# Side-chain changes in a minibinder against the ribosomal silencing factor RsfS

The target is the ribosomal silencing factor RsfS from Lentisphaerota.

Target sequence: MKADVPGKAEELAFICAKTADDHKADNVITLKVSGLSVITDYFVLCTGNSIPHLSAISDSVIREVRAKMNVRPRVVDGTAASLWTVVDFGSVIVHVLSPAMREQYQLESLWGDAPKIETLKLLAKKSL

Starting binder sequence: MSEEERERIRRGIEEAREYARGGDFHIAYFLAFMLRLRTEGIDEELYREVEEVMREILRELLR

All structures and outcomes are computed rather than measured, so any statement about binding is a prediction from a modeled interface.

## 1. Positions 26, 27 and 62

The binder mutations His26Leu, Ile27Lys and Leu62Phe score far below the starting design, which remains the template, the best design so far. In its second helix, His26 hydrogen-bonds to target Asp77 and Asp88, and Ile27 rests on target Trp84 and Val86. Leu62, in the third helix, only grazes target Ile39. The variant has no reliable pose, so no single mutation can be blamed.

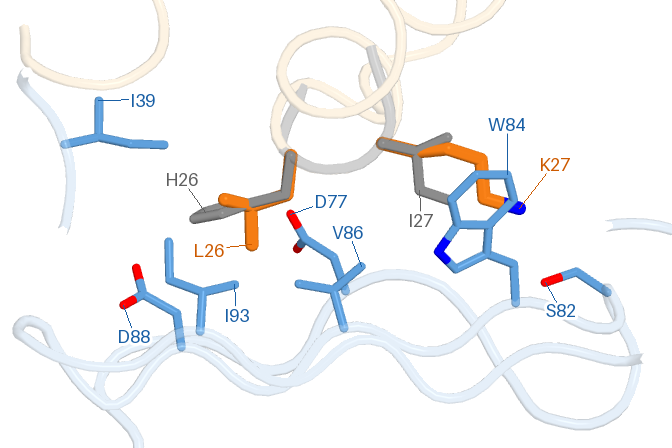
His26Leu and Ile27Lys overlaid on the template pose near target Asp77, Trp84 and Asp88, with old side chains gray, new ones orange and target residues blue. In every panel, a dashed line is a polar contact in that particular model; the text counts only contacts that most of the models share.

## 2. Positions 24, 34 and 51

With Asp24Ser, Met34Phe and Glu51Arg, the variant scores about level with the template and is not kept. In the second helix, Phe34 retains methionine's contacts with target Leu110 and Trp111 and adds target Leu31 and Ile117. Loop residue 24 stays marginal, and position 51 makes no lasting contact. His26 loses its bond to target Asp77, which may offset the extra packing.

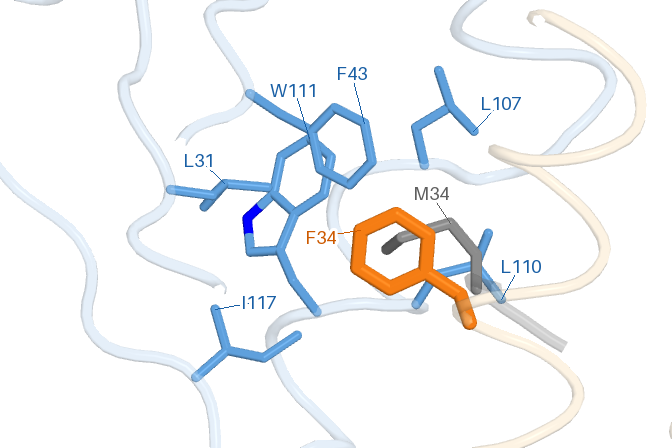
Met34Phe beside target Leu31, Leu110, Trp111 and Ile117.

## 3. Positions 16, 34 and 40

Ala16Val, Met34Arg and Glu40Ile together fall far below the template. No dependable pose emerges. The mutations put a positive charge where Met34 meets target Leu110 and Trp111, and remove the salt bridge from loop residue Glu40 to target Lys116. Either could matter, as could a bulkier residue 16, although Ala16 has no steady target contact.

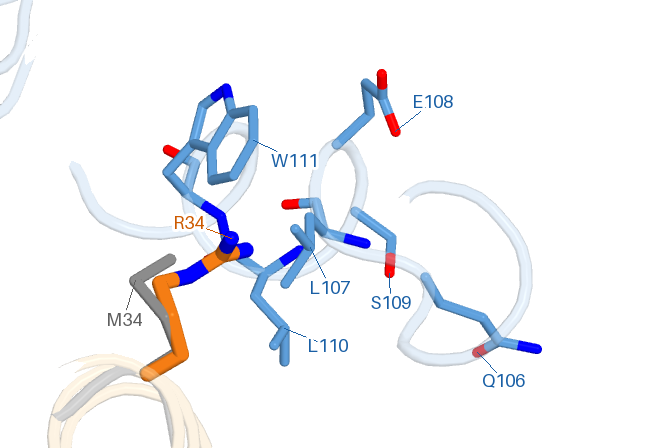
Met34Arg overlaid on the template pose near target Leu110 and Trp111.

## 4. Positions 8 and 27

The pair Arg8Lys and Ile27Lys scores far below the template. Arg8, in the first helix, hydrogen-bonds to target Gln106, and lysine keeps its charge with less reach and fewer hydrogen-bond donors. Position 27 gains a charge beside target Trp84 and Val86. Without a trustworthy pose, the cause stays open.

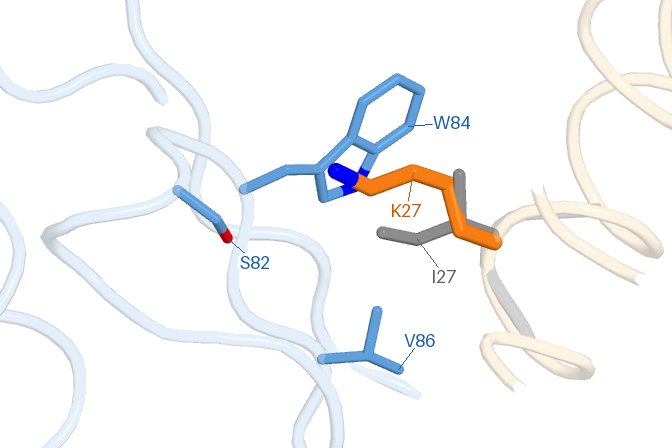
Ile27Lys overlaid on the template pose near target Ser82, Trp84 and Val86.

## 5. Positions 30, 33 and 38

Combining Phe30Gln, Phe33Trp and Arg38Tyr puts the variant far below the template. Its placement on the target is uncertain. Phe30 normally sits among target Phe43, Leu45, Trp84, His95 and Leu107, a largely nonpolar pocket that probably suits glutamine poorly. The other mutations disturb Phe33 against target Val33 and Phe43, and Arg38 against target Leu110.

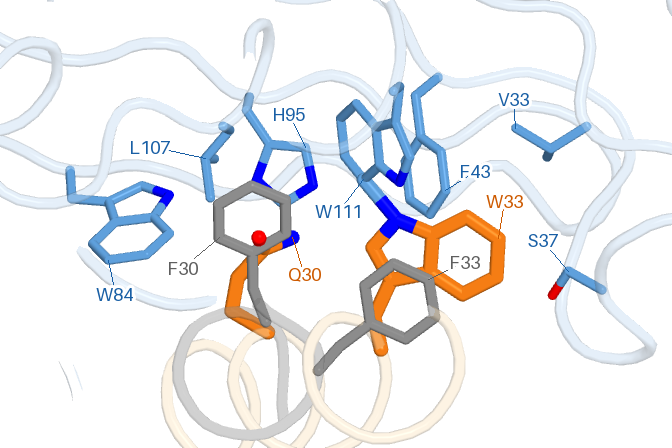
Phe30Gln and Phe33Trp among target Val33, Phe43, Trp84 and His95.

## 6. Positions 27 and 58

A variant carrying Ile27Arg and Leu58Arg scores far below the template. Arg27 keeps isoleucine's packing and adds hydrogen bonds to target Ser82 and the backbone of target Trp84. Arg58, in the third helix, still touches target Val38, while binder Glu15 stops packing on target Tyr105. The contacts hardly explain so large a drop, though a charge at 58 may suit its nonpolar neighbor badly.

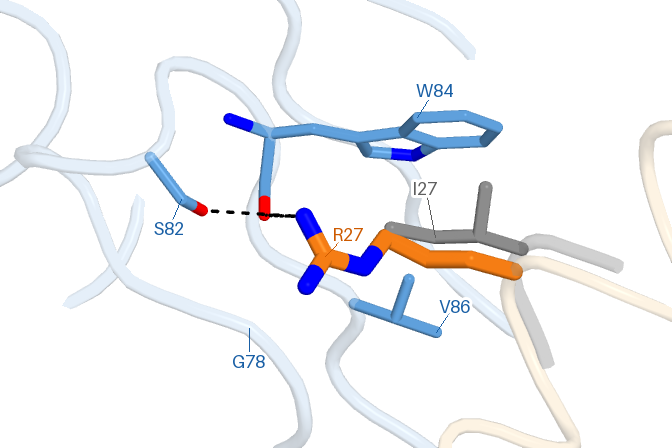
Ile27Arg beside target Ser82, Trp84 and Val86.

## 7. Positions 12, 15 and 27

Gly12His, Glu15Asp and Ile27Lys score above the template, and all three are carried forward. In the first helix, His12 reaches target Tyr105, which glycine did not, and the shorter Asp15 preserves the hydrogen bond to that tyrosine. Lys27 lies along target Trp84 and hydrogen-bonds to its backbone, and binder Tyr19 now packs on the same tryptophan. Ile27Lys also appears in variants 1 and 4, so its effect seems to depend on its companions.

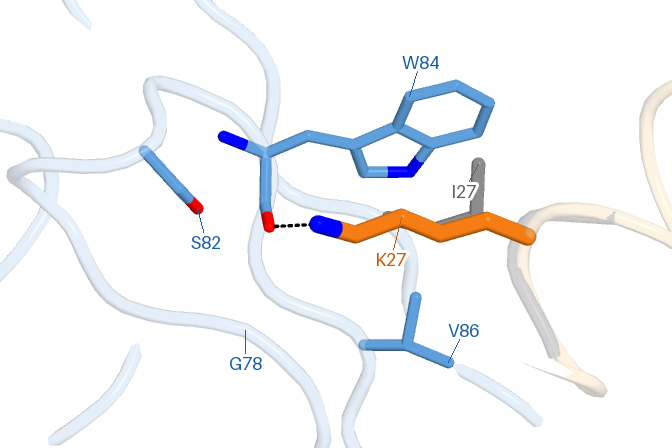
Ile27Lys beside target Ser82, Trp84 and Val86.

## 8. Positions 8, 33 and 35

Against the new template, Arg8Gln, Phe33Tyr and Leu35Val score far below. No convincing pose is found. Glutamine may not reproduce the bond from Arg8 to target Gln106, and tyrosine adds a hydroxyl where Phe33 nestles against target Val33, Leu36, Ser37 and Phe43. Leu35 only brushes target Leu110, but β-branched valine is less favorable in a helix.

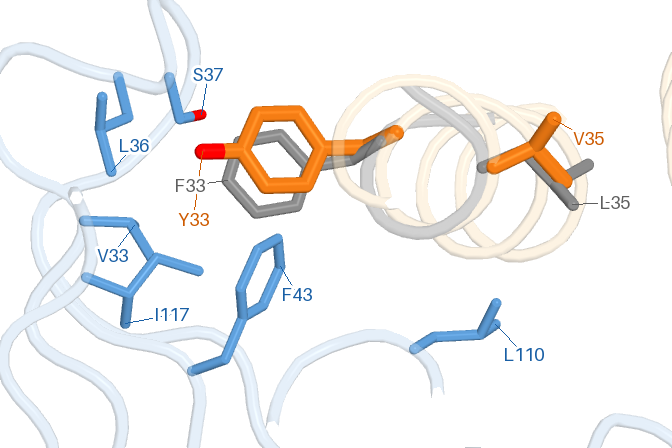
Phe33Tyr and Leu35Val overlaid on the template pose near target Val33, Phe43 and Leu110.

## 9. Positions 24 and 26

Asp24Ser with His26Leu scores above the template, and this variant replaces it. Leu26 gives up histidine's hydrogen bonds to target Asp77 and Asp88 but still packs on target Val75, Val86 and Asp88. Ser24 takes over the bond to Asp77, and binder Lys27 gains contact with Val86. Neither mutation comes with a gain in its earlier variant, so they may be complementary, one supplying the polar bond and the other nonpolar packing.

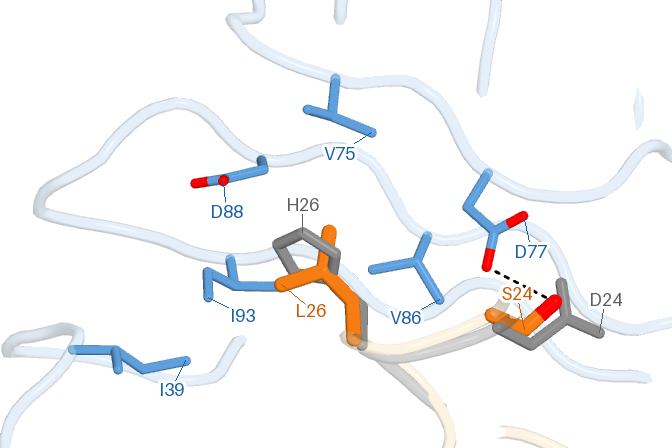
His26Leu and Asp24Ser near target Val75, Asp77, Val86 and Asp88.

## 10. Positions 36 and 62

Arg36Glu and Leu62Phe leave the variant scoring about the same as the template, and neither is retained. Glu36, in the second helix, loses arginine's hydrogen bond to the backbone of target Leu36, while Phe62 gains packing on target Val38 and Ile39. The two effects may cancel, or both may be small.

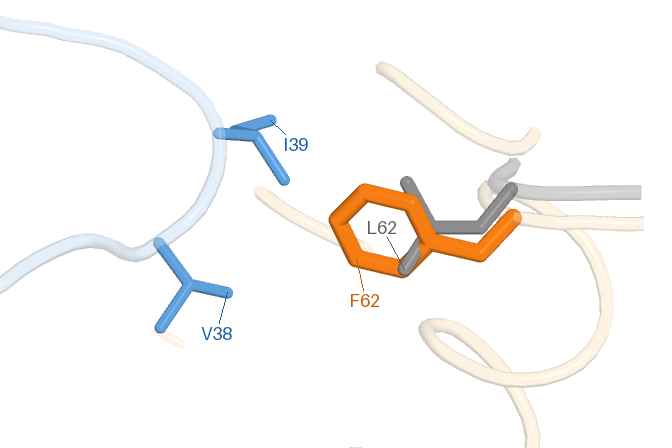
Leu62Phe beside target Val38 and Ile39.

## 11. Positions 12 and 34

The variant with His12Val and Met34Glu scores on a par with the template, which stays. Val12 still packs on target Tyr105 but lacks histidine's hydrogen bond to the backbone of target Gln104. Glu34 touches target Leu110 as methionine does. That bond therefore seems dispensable, and position 34 appears able to accept a negative charge.

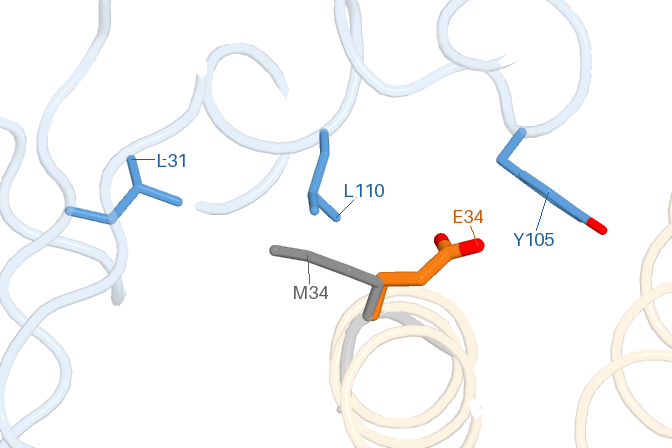
Met34Glu near target Leu31, Tyr105 and Leu110.

## 12. Positions 19, 40 and 58

Tyr19Phe, Glu40Arg and Leu58Pro drop the variant far below the template. Phe19 preserves the packing on target Trp84. Arg40, however, forfeits the salt bridge to target Lys116, and Pro58 leaves target Val38 and probably distorts the third helix. Binder Ser24 and Arg36 also lose their hydrogen bonds, suggesting a wider disturbance.

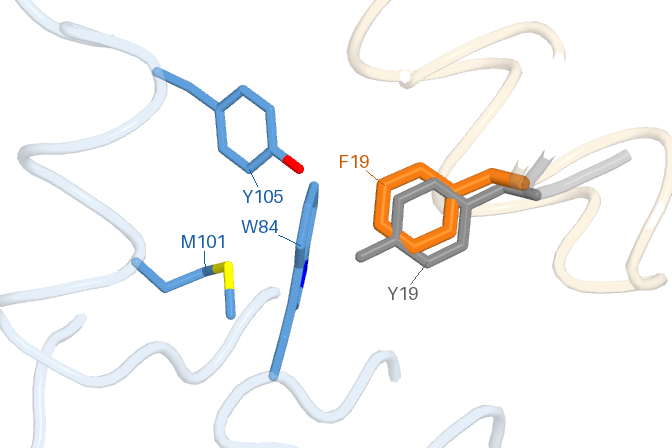
Tyr19Phe near target Trp84, Met101 and Tyr105.

## 13. Positions 24, 36 and 40

With Ser24Glu, Arg36Ala and Glu40Pro, the design scores far below the template. Glu24 replaces a hydrogen bond to target Asp77 with a like charge close by. Ala36 cannot reach the backbone of target Leu36, and Pro40 cannot pair with target Lys116. Repulsion and lost polar contacts plausibly add up.

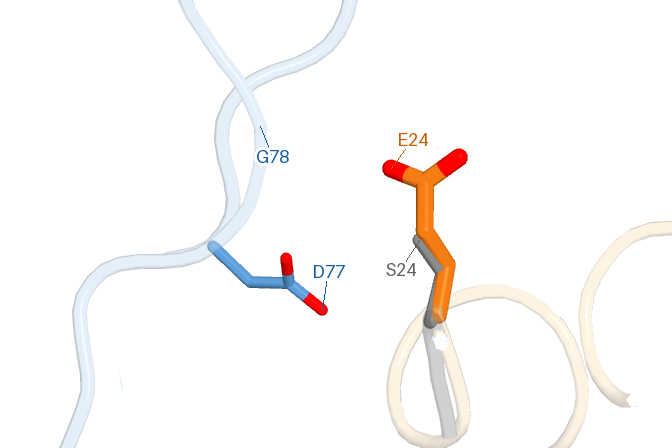
Ser24Glu beside target Asp77 and Gly78.

## 14. Positions 29 and 33

Tyr29Pro and Phe33Leu also score far below the template. Tyr29 hydrogen-bonds to target Ser37 and packs on target Ile39 and Phe43, whereas proline scarcely reaches Ile39 and is likely to strain the second helix. Leu33 keeps only target Phe43 among its partners. Binder Ser24, Leu58 and Leu61 lose contacts too, as though the whole interface loosens.

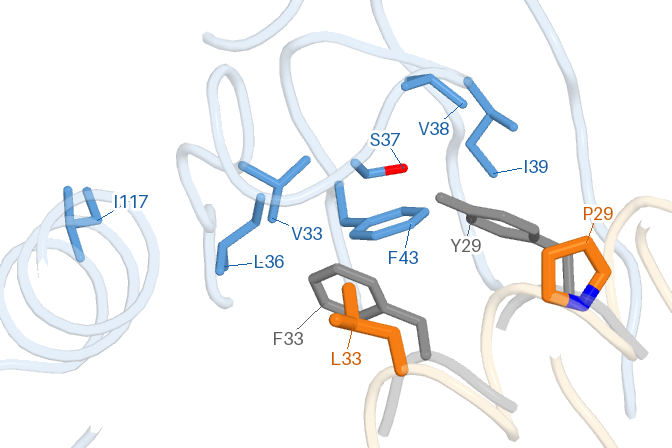
Phe33Leu and Tyr29Pro near target Val33, Ser37, Ile39 and Phe43.

## 15. Positions 12, 27 and 40

The combination of His12Phe, Lys27Glu and Glu40Leu scores below the template. Phe12 keeps the packing on target Tyr105. Glu27 loses the backbone bond to target Trp84 and brings a negative charge near target Asp77, to which binder Ser24 no longer bonds. Leu40 gives up the salt bridge to target Lys116. The two charge changes are the likelier causes.

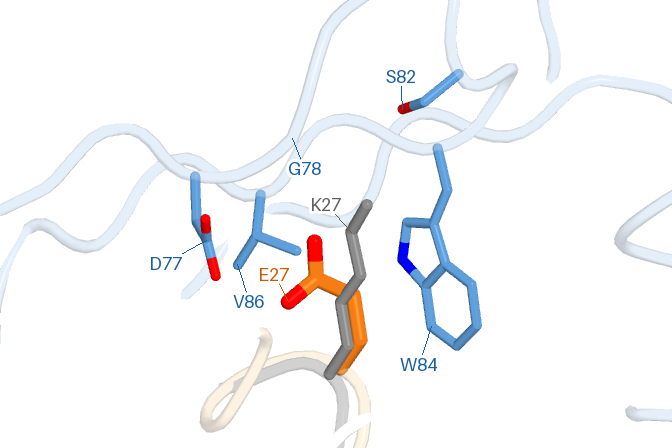
Lys27Glu beside target Asp77, Trp84 and Val86.

## 16. Positions 26, 38 and 58

Leu26Val, Arg38Lys and Leu58Phe place the variant far below the template. The shorter Val26 touches target Val86 and Ile93 but loses target Val75 and Asp88. Lys38, in the second helix, trades arginine's salt bridge with target Asp113 for a hydrogen bond to target Gln106. Phe58 adds target Ile39, yet binder Tyr29 slips off target Phe43, perhaps displaced by the larger ring.

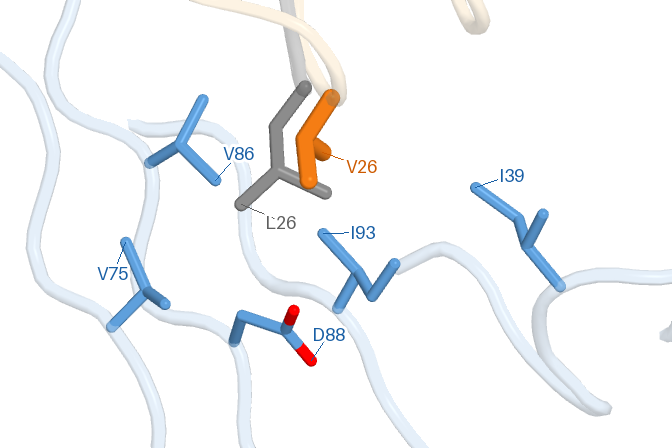
Leu26Val near target Val75, Val86, Asp88 and Ile93.

## 17. Positions 26 and 33

Leu26Phe paired with Phe33Trp scores below the template. Phe26 extends to target Ile39 and Ile93, while Trp33 reaches target Ile117 and hydrogen-bonds to the backbone of target Leu36. Binder Arg38 comes away from target Leu110. The mostly added contacts do not explain the decline, though larger rings may fit less comfortably.

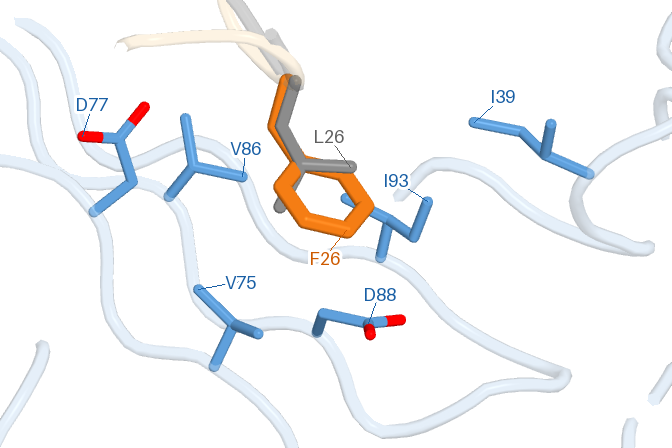
Leu26Phe among target Ile39, Val75, Val86 and Ile93.

## 18. Positions 26, 33 and 37

Together, Leu26Lys, Phe33Met and Leu37Val score far below the template. Lys26 forms a salt bridge with target Asp88 and touches target Ile39, but abandons target Val75 and Val86. Met33 keeps the same partners, as does Val37 against target Ala114 and Ile117. The salt bridge may be poor compensation for the lost packing, although the other mutations could contribute.

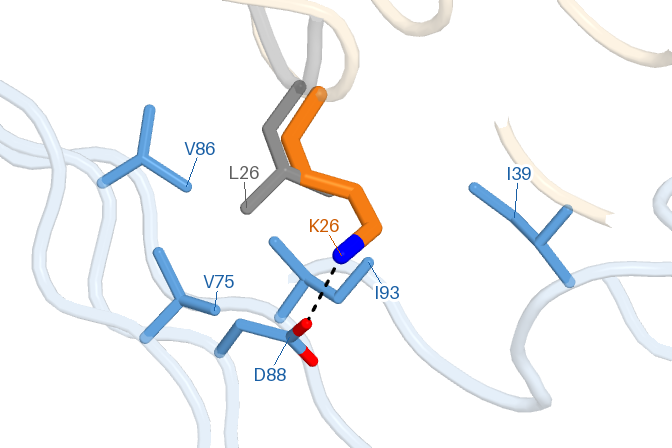
Leu26Lys near target Ile39, Val75, Val86 and Asp88.

## 19. Positions 30 and 40

Phe30Trp and Glu40Tyr yield a variant that scores below the template. Trp30 stays in the pocket but exchanges target Leu107 for target Leu31, and Tyr40 loses the salt bridge to target Lys116. An oversized ring, the missing charge pair or both may be responsible.

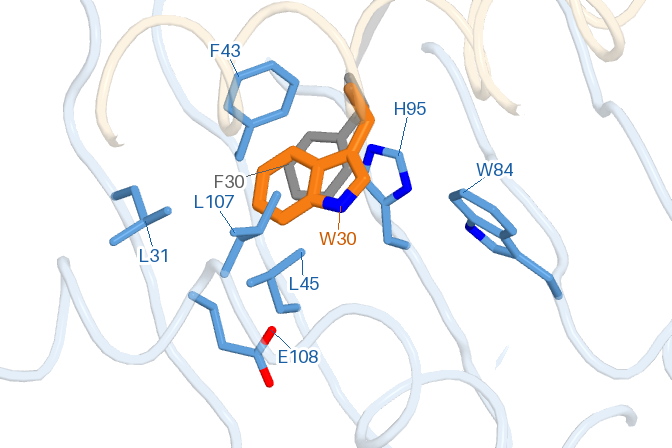
Phe30Trp among target Leu31, Phe43, Trp84, His95 and Leu107.

## The resulting design

Variant 9 is the best overall. It carries Gly12His, Glu15Asp, Asp24Ser, His26Leu and Ile27Lys, has a confidently predicted interface and scores far above the starting design.

Final binder sequence: MSEEERERIRRHIEDAREYARGGSFLKAYFLAFMLRLRTEGIDEELYREVEEVMREILRELLR

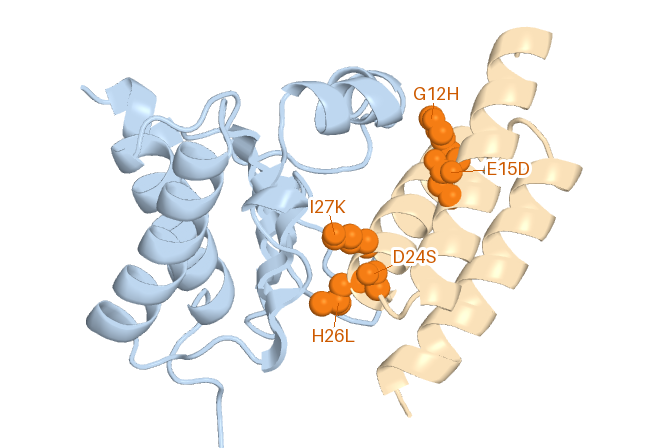
The final complex, with the target pale blue, the binder pale orange and side chains that differ from the start as orange spheres.

## What the target asks of a binder

Because mutations always come in groups, preferences at single positions remain inferences. The predictions favor a nonpolar core on the binder's second helix: Phe30 in the pocket around target Phe43 and Trp84, Phe33 beside target Val33, and Leu26 on target Val75 and Val86. Every variant altering Phe30 or Phe33 scores below its template. Binder Tyr29, Leu31 and Leu37 extend this surface, and Leu58 and Leu61 cover target Val38 and Ile39.

Around the core, the predictions favor matched polar groups: Ser24 for target Asp77, Lys27 for the backbone of target Trp84, Arg38 for target Asp113 and Glu40 for target Lys116. On the first helix, they favor keeping Arg8 by target Gln106, with residues 12 and 15 against target Tyr105. Binder positions 12, 34, 36 and 62 appear more tolerant.

The predictions disfavor acidic side chains close to target Asp77, proline within the helices, replacement of Glu40 or Leu58, and extra bulk in the core, even when it adds contacts.